# Editing a minibinder against FAM136A

The target is protein FAM136A from Digenea.

Target sequence: MQQNYQKTVEDAMTQLDKDYLRKMQAAYFSCGVKCCEDQSLSSSEVQRCIERCEAPINKAHSFMQNELTAFQNRLQQCSAECSNRARDSLKSDPTDEEVKKAQRQAFDCSKNCLESHLTKGLPALVDRLRSQLKKLKSDQCKIVQ

Starting binder: MIFYSSDYYKKAIIARILSSAKAVLEDAAFFYPDHKDEIIEMLKDLIKVAKDSGAPDEVIDKLKSLLEKVENN

Modelled complex:
Amino acid sequence: MQQNYQKTVEDAMTQLDKDYLRKMQAAYFSCGVKCCEDQSLSSSEVQRCIERCEAPINKAHSFMQNELTAFQNRLQQCSAECSNRARDSLKSDPTDEEVKKAQRQAFDCSKNCLESHLTKGLPALVDRLRSQLKKLKSDQCKIVQ
Amino acid sequence: MIFYSSDYYKKAIIARILSSAKAVLEDAAFFYPDHKDEIIEMLKDLIKVAKDSGAPDEVIDKLKSLLEKVENN
Repeated sequence: MQQNYQKTVEDAMTQLDKDYLRKMQAAYFSCGVKCCEDQSLSSSEVQRCIERCEAPINKAHSFMQNELTAFQNRLQQCSAECSNRARDSLKSDPTDEEVKKAQRQAFDCSKNCLESHLTKGLPALVDRLRSQLKKLKSDQCKIVQ
Repeated sequence: MIFYSSDYYKKAIIARILSSAKAVLEDAAFFYPDHKDEIIEMLKDLIKVAKDSGAPDEVIDKLKSLLEKVENN
């Protein structure tokens, strides 16, 4: 189970920060400064202006949170299906050896769920984050002009 | 308004990944007690990953608490 997935995630997040998130945060602040400097806006109009500036970075954070929640749900479902499948493989009145074999298969299945999600699911997650952050950064350039 | 910090996001993501892995092992310990020794080794590996990645102390403490429960069961 111990793998280099932690370093892969850490390196990917550092890259996404440098390429997208930090730049989007800076653009949000620059946009907000222009809102505050506009002497023609009322206090409530300044607030709405700032909220519009913030929308792209909020979408980025929401997408990242949703992707993590989806990852967690997929892993949980994978492991839950392992126990269901093992139970379904047993006939009525199974022997102790048949039960132990089914339990070993269920445990191996759960272990594979964990390993596959960490080694394959996390890189795929990073790829989806990169693609969407690139799009959101591009969309932000259109908004904050 | 969300305060952005590169270190905050990395730690939050790692913490959620570790918590998901912990949940799988916790269920495994409940449903497959005959595999206790292997689950203990997997938990020890997960704790090492948590320490190496600088995971929040809360996450590391929860992993250690689960390891203790499994070892004493």

Nothing here has been made or tested, so all structures and binding effects are computed predictions.

## The opening loop and both helices

Is binding gained or reduced with Y4Q and E38K? Sharply reduced, the prediction says, so the starting binder remains the template for further edits. Binder Tyr4 gives up a hydrogen bond to target Asp17 and packing against Gln25. Binder Lys38 loses glutamate's contact with target Phe107 and salt bridge to Lys111, which may now repel it.

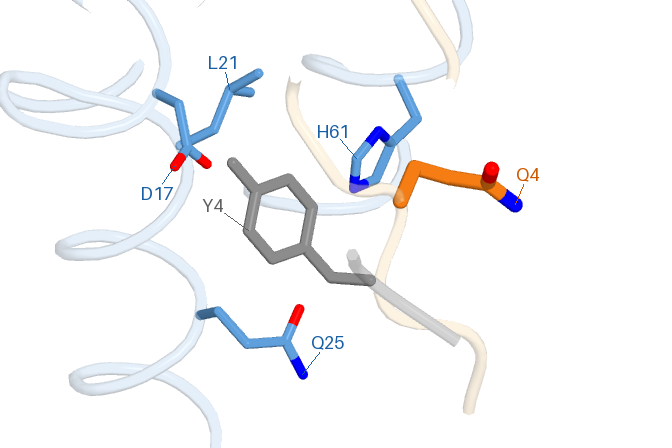
Y4Q near target Asp17, Gln25 and His61, with the old side chain gray, the new one orange and target residues blue. Dashes in these pictures mark polar contacts in a single prediction; a bond that most other predictions lack is treated as absent in the text.

Is this binder improved by S6L and L46H? It appears not; predicted binding worsens. Binder Leu6 extends its reach from target Asp17 to Met13 and Thr14, and binder His46 hydrogen-bonds to target Tyr5. However, the bond from binder Lys10 to target Thr14 disappears, and the new contacts bring no net benefit.

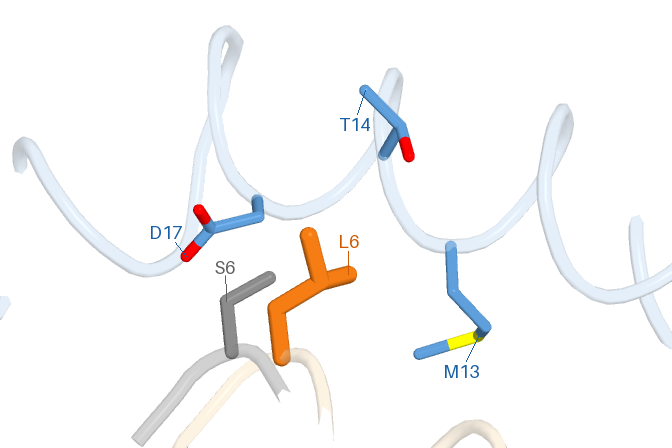
S6L beside target Met13, Thr14 and Asp17.

What is the best estimate for K10M and I39M: stronger, weaker or preserved binding? Much weaker, by this estimate. Binder Met10 still lies against target Glu10 and Met13, but lacks lysine's positive charge and bond to Thr14. Binder Met39 still meets target Phe107, though it may fit less snugly than branched isoleucine.

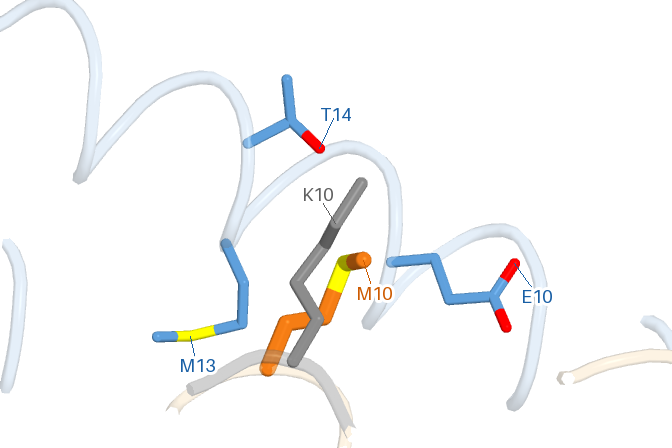
K10M beside target Glu10, Met13 and Thr14.

Would you expect D27N and A28L to destabilise the complex? No, predicted stability stays about the same, and the template stands. Binder Asp27 only grazes target Gln76, so asparagine has little to lose. Binder Leu28 keeps alanine's contact with target Phe107 and adds Ser110, to no evident advantage.

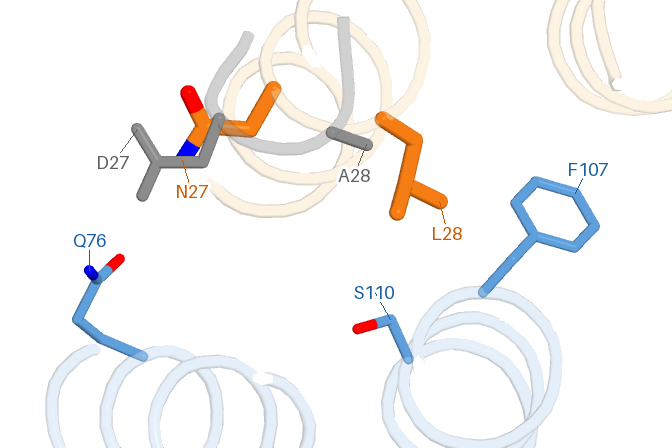
A28L and D27N with target Gln76, Phe107 and Ser110.

Is binding gained or reduced with I17A, V24A and E38D? Greatly reduced in the model, and the binder shifts position. The alanines withdraw from hydrophobic target residues: position 17 from Val9 and Leu122, position 24 from Leu75. The shorter binder Asp38 loses the salt bridge to target Lys111. Any of these could contribute.

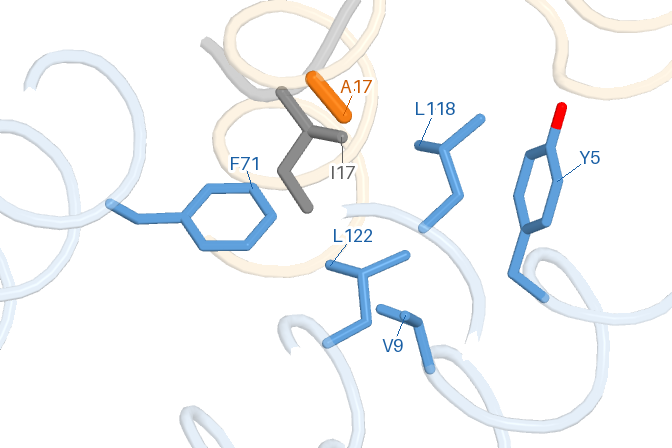
I17A among target Val9, Phe71, Leu118 and Leu122.

## Helix 1 and its flanking loops

Is this binder improved by I2N and F31L? It appears so: predicted binding strengthens, and this variant becomes the template. Binder Ile2 and Phe31 only brush the target, and their replacements add no firm contact, so the interface doesn't explain the gain.

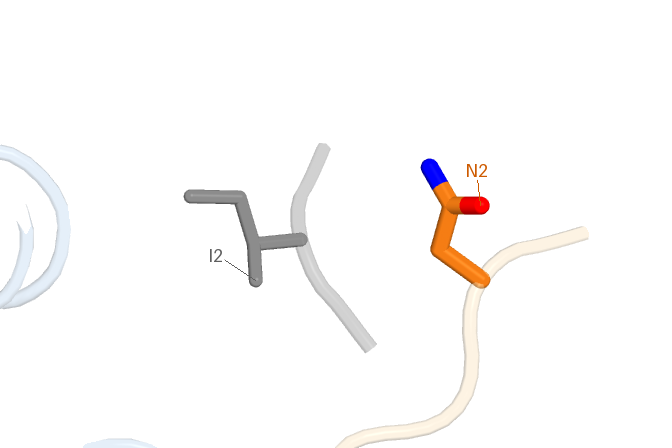
I2N, with the old binder overlaid on the new pose and no target residue near enough to draw.

Do R16I, V24T and K48N strengthen, weaken or preserve binding? They weaken it greatly, by this estimate. Binder Arg16 hydrogen-bonds to target Gln65, Thr69 and Gln72, which isoleucine cannot do. As the binder shifts, its Thr24 leaves target Leu75 and Ser79 for Phe107 and Ser110. Binder position 48 has little contact either way.

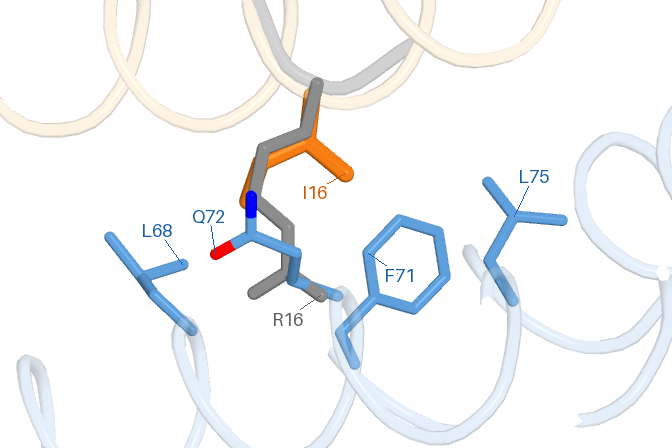
R16I near target Leu68, Phe71 and Gln72, with the old binder overlaid on the new pose.

Would you expect Y4I, R16K and L31R to destabilise the complex? Yes, the predicted loss is large. Binder Lys16 keeps the charge but bonds only to target Gln72, suggesting that arginine's branched tip matters. Binder Ile4 also trades target Asp17 and Gln25 for His61, while binder Arg31 settles against target Ser83.

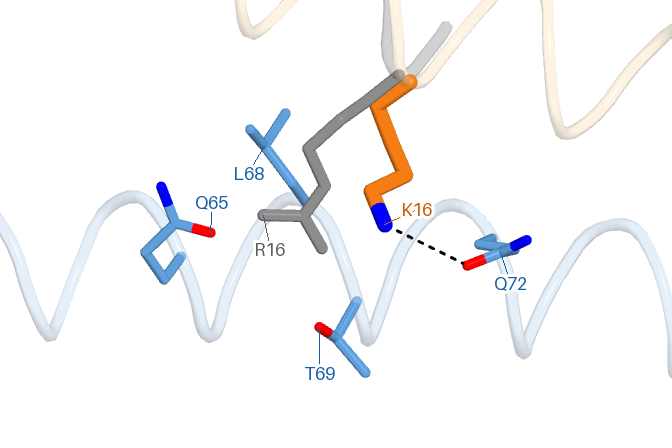
R16K with target Gln65, Leu68, Thr69 and Gln72.

Is binding gained or reduced with I14M, S20A and H35E? Gained, according to the prediction, and all three edits enter the template. Binder Met14 moves from target Glu10 to Tyr5, Gln6 and Val9, a plausible home for a flexible hydrophobic chain. Binder Glu35 adds a salt bridge to target Arg104. Together these may outweigh the hydrogen bonds to target Gln72 lost from binder positions 16 and 20.

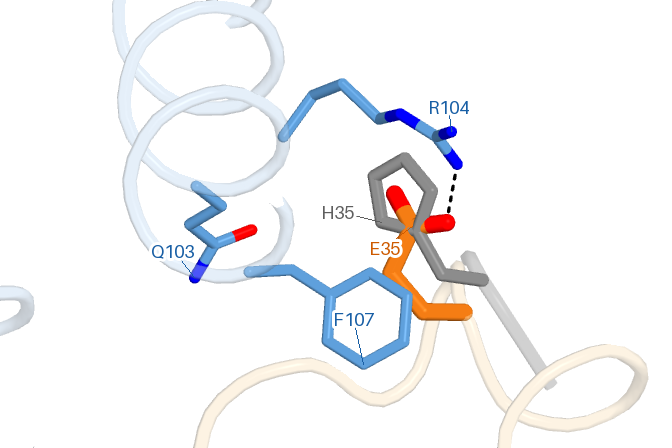
H35E beside target Gln103, Arg104 and Phe107.

## Around target Phe107 and Gln25

Is this binder improved by I17Y, E35Y and E38W? It appears not; modelled binding worsens. Binder Tyr17 leaves target Tyr5 and Leu122 for a site including Leu75 and Leu118, and bonds to the Leu114 backbone. The rings at binder positions 35 and 38 still meet target Phe107 but forfeit the salt bridges to Arg104 and Lys111.

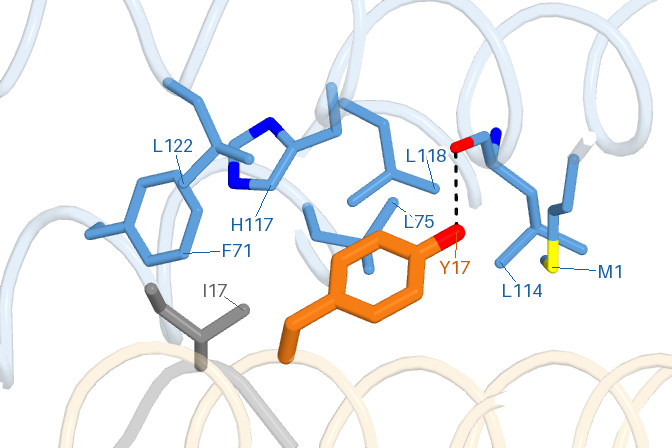
I17Y among target Leu75, Leu114, Leu118 and Leu122.

What is the best estimate for Y4F, S6L and E38G: stronger, weaker or preserved binding? Roughly preserved, so the template is kept. Binder Phe4 moves from target His61 into a largely hydrophobic patch including Leu21, Met24 and Ile57, and binder Leu6 adds target Met13. That packing may offset the salt bridge lost with binder Gly38, which is evidently not indispensable.

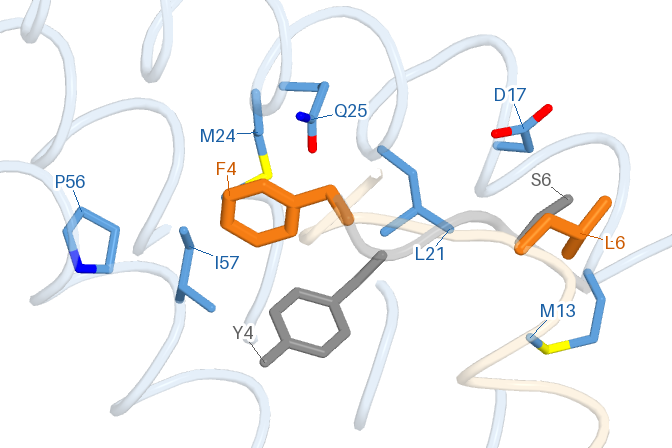
Y4F and S6L near target Met13, Leu21, Met24 and Ile57, with the old binder overlaid on the new pose.

Would you expect A23L, Y32E and E35M to destabilise the complex? Yes, it is predicted to be far less stable. Binder Tyr32 rests on target Gln103, Ala106 and Phe107, whereas glutamate contacts only Lys100. Binder Met35 cannot pair with the charge of target Arg104, and binder Leu23 gains only target Gln76.

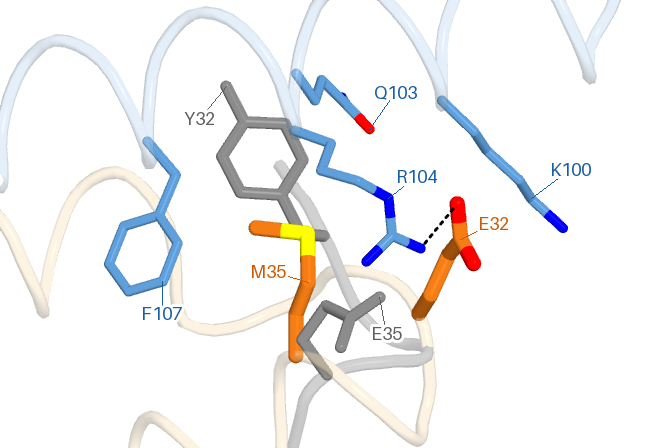
Y32E and E35M near target Lys100, Arg104 and Phe107, with the old binder overlaid on the new pose.

Is binding gained or reduced with N2L and M42W? Neither; the prediction hardly moves, and the edits are left behind. Binder position 2 bonds to target Gln25 through its backbone, which leucine also provides. Binder Trp42 exchanges target Lys111 for Gln2, Leu114, Glu115 and Leu118, but the broader contact brings no clear gain.

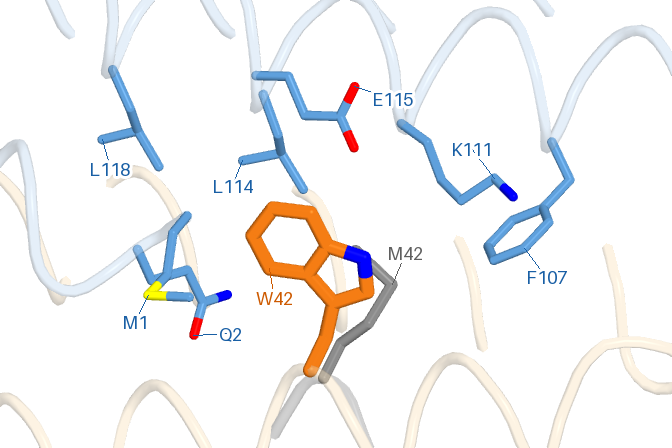
M42W with target Gln2, Lys111, Leu114, Glu115 and Leu118.

Is this binder improved by M14F, Y32Q and E35Q? It appears not; predicted binding falls steeply. Binder Phe14 keeps methionine's partners and adds target Glu10. Binder Gln32 hydrogen-bonds to target Gln103 but leaves Ala106 and Phe107, while neutral binder Gln35 loses target Arg104. The new bonds seem a poor exchange for the ring and charge.

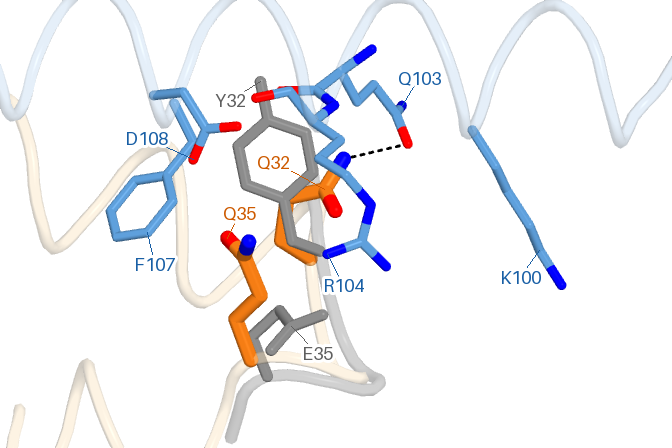
Y32Q and E35Q near target Gln103, Arg104 and Phe107, with the old binder overlaid on the new pose.

Do F3Y and Y32I strengthen, weaken or preserve binding? They weaken it substantially, by this estimate, although binder Tyr3 gains a hydrogen bond to target Asp17. Binder Ile32 retains target Gln103 and Phe107 but swaps Ala106 for Arg104. Hydrophobicity alone may not replace tyrosine's flat ring.

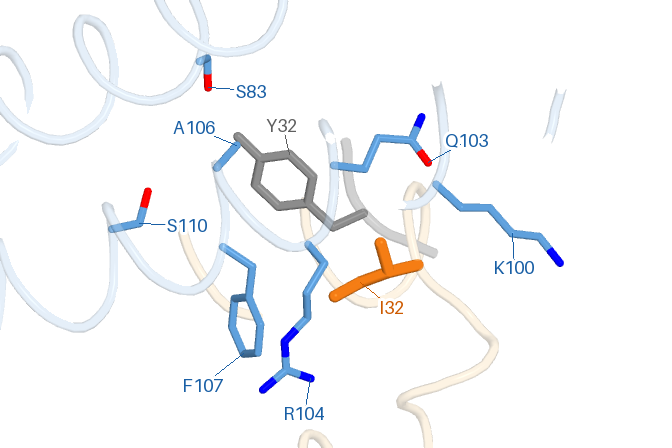
Y32I with target Gln103, Arg104, Ala106 and Phe107.

## Charged side chains and their neighbours

Would you expect K10R and D52E to destabilise the complex? No, predicted stability is about level, and the template stays. Binder Arg10 still meets target Glu10 and Met13 but drops the bond to Thr14, hinting that charge matters more here than that bond. Binder Glu52 loses a backbone hydrogen bond to target Gln6.

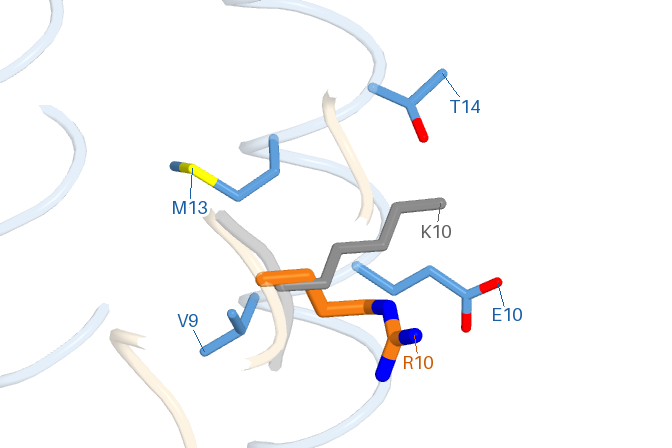
K10R beside target Glu10, Met13 and Thr14.

Is binding gained or reduced with S6F, A23Y and E35R? Reduced, in the model. Binder Arg35 replaces the salt bridge to target Arg104 with one to Asp108, but may be repelled by Arg104. Binder Phe6 meets only target Asp17, as serine does, and binder Tyr23 picks up target Gln76.

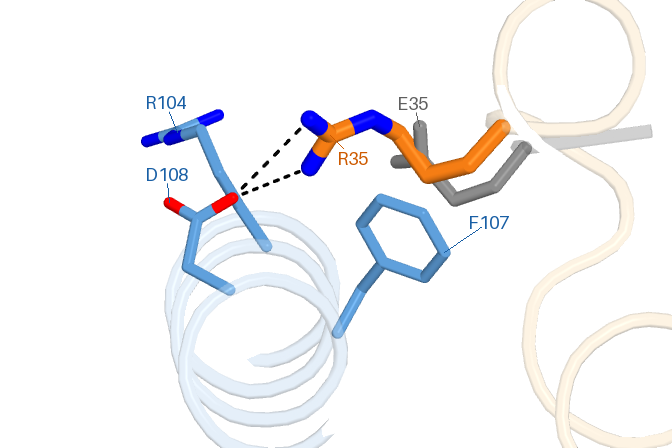
E35R with target Arg104, Phe107 and Asp108.

Is this binder improved by E38D and I39F? It appears not; predicted binding is far worse, and the binder moves. Binder Asp38 loses steady contact with target Phe107 and Lys111. Binder Phe39 still meets Phe107, but its bulk may disturb the fit.

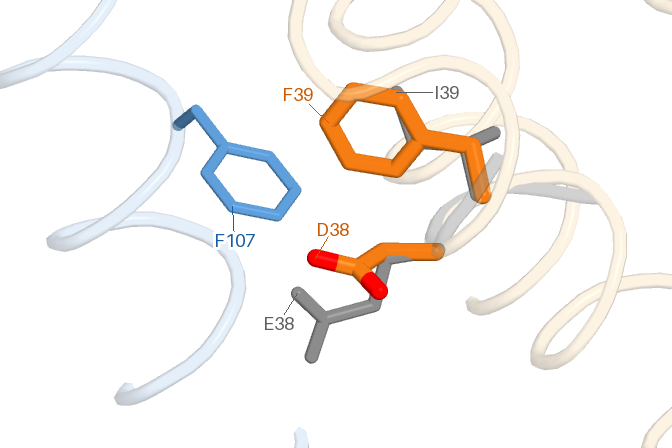
E38D and I39F beside target Phe107, with the old binder overlaid on the new pose.

What is the best estimate for Y32Q and D45E: stronger, weaker or preserved binding? Much weaker, by this estimate. Binder Gln32 again leaves target Ala106 and Phe107, lying against Gln103 and Arg104 instead. Binder Glu45 loosens aspartate's contact with target Gln2. The missing ring is the likelier cause, since every variant without it fares badly.

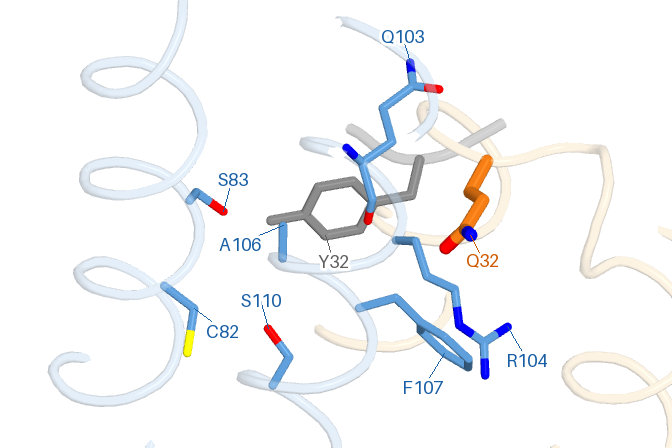
Y32Q with target Gln103, Arg104, Ala106 and Phe107.

## The whole interface

The best design carries I2N, I14M, S20A, F31L and H35E. It is predicted to bind better than the starting binder, with a confidently modelled interface.

Final binder: MNFYSSDYYKKAIMARILSAAKAVLEDAAFLYPDEKDEIIEMLKDLIKVAKDSGAPDEVIDKLKSLLEKVENN

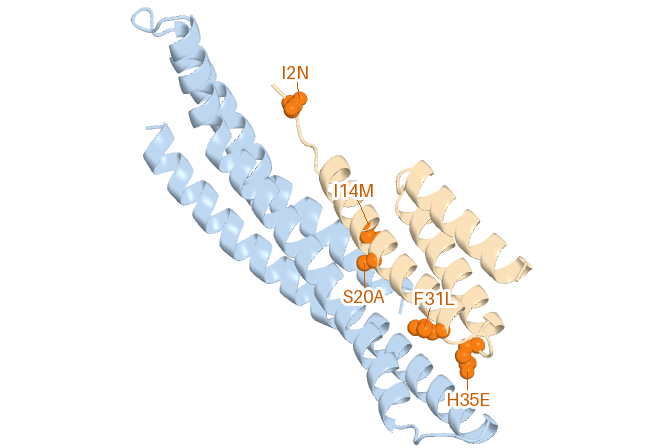
The final complex, with the target pale blue, the binder pale orange and the changed side chains as orange spheres.

Edits always come in groups, so what this target wants is inferred from combinations. Along binder helix 1, the predictions favor hydrophobic side chains of moderate size: Ile13 against target Met13 and Leu68, Met14 against Tyr5 and Val9, Ile17 against Leu122, and Val24 against Leu75. They also favor binder Arg16 for hydrogen bonds to target Gln65 and Thr69, and a positive charge at binder position 10 beside target Glu10.

Around target Phe107, the predictions favor binder Tyr32 and Ile39, with glutamates at 35 and 38 facing target Arg104 and Lys111. Binder Glu38 can go in a variant that gains packing elsewhere.

They disfavor replacing binder Tyr32, Arg16 or Ile39, shrinking or enlarging Ile17, removing the negative charge at 35, and placing lysine or aspartate at 38. Extra bulk at 28 or 42 seems tolerated, but added contact alone does not reliably improve predicted binding.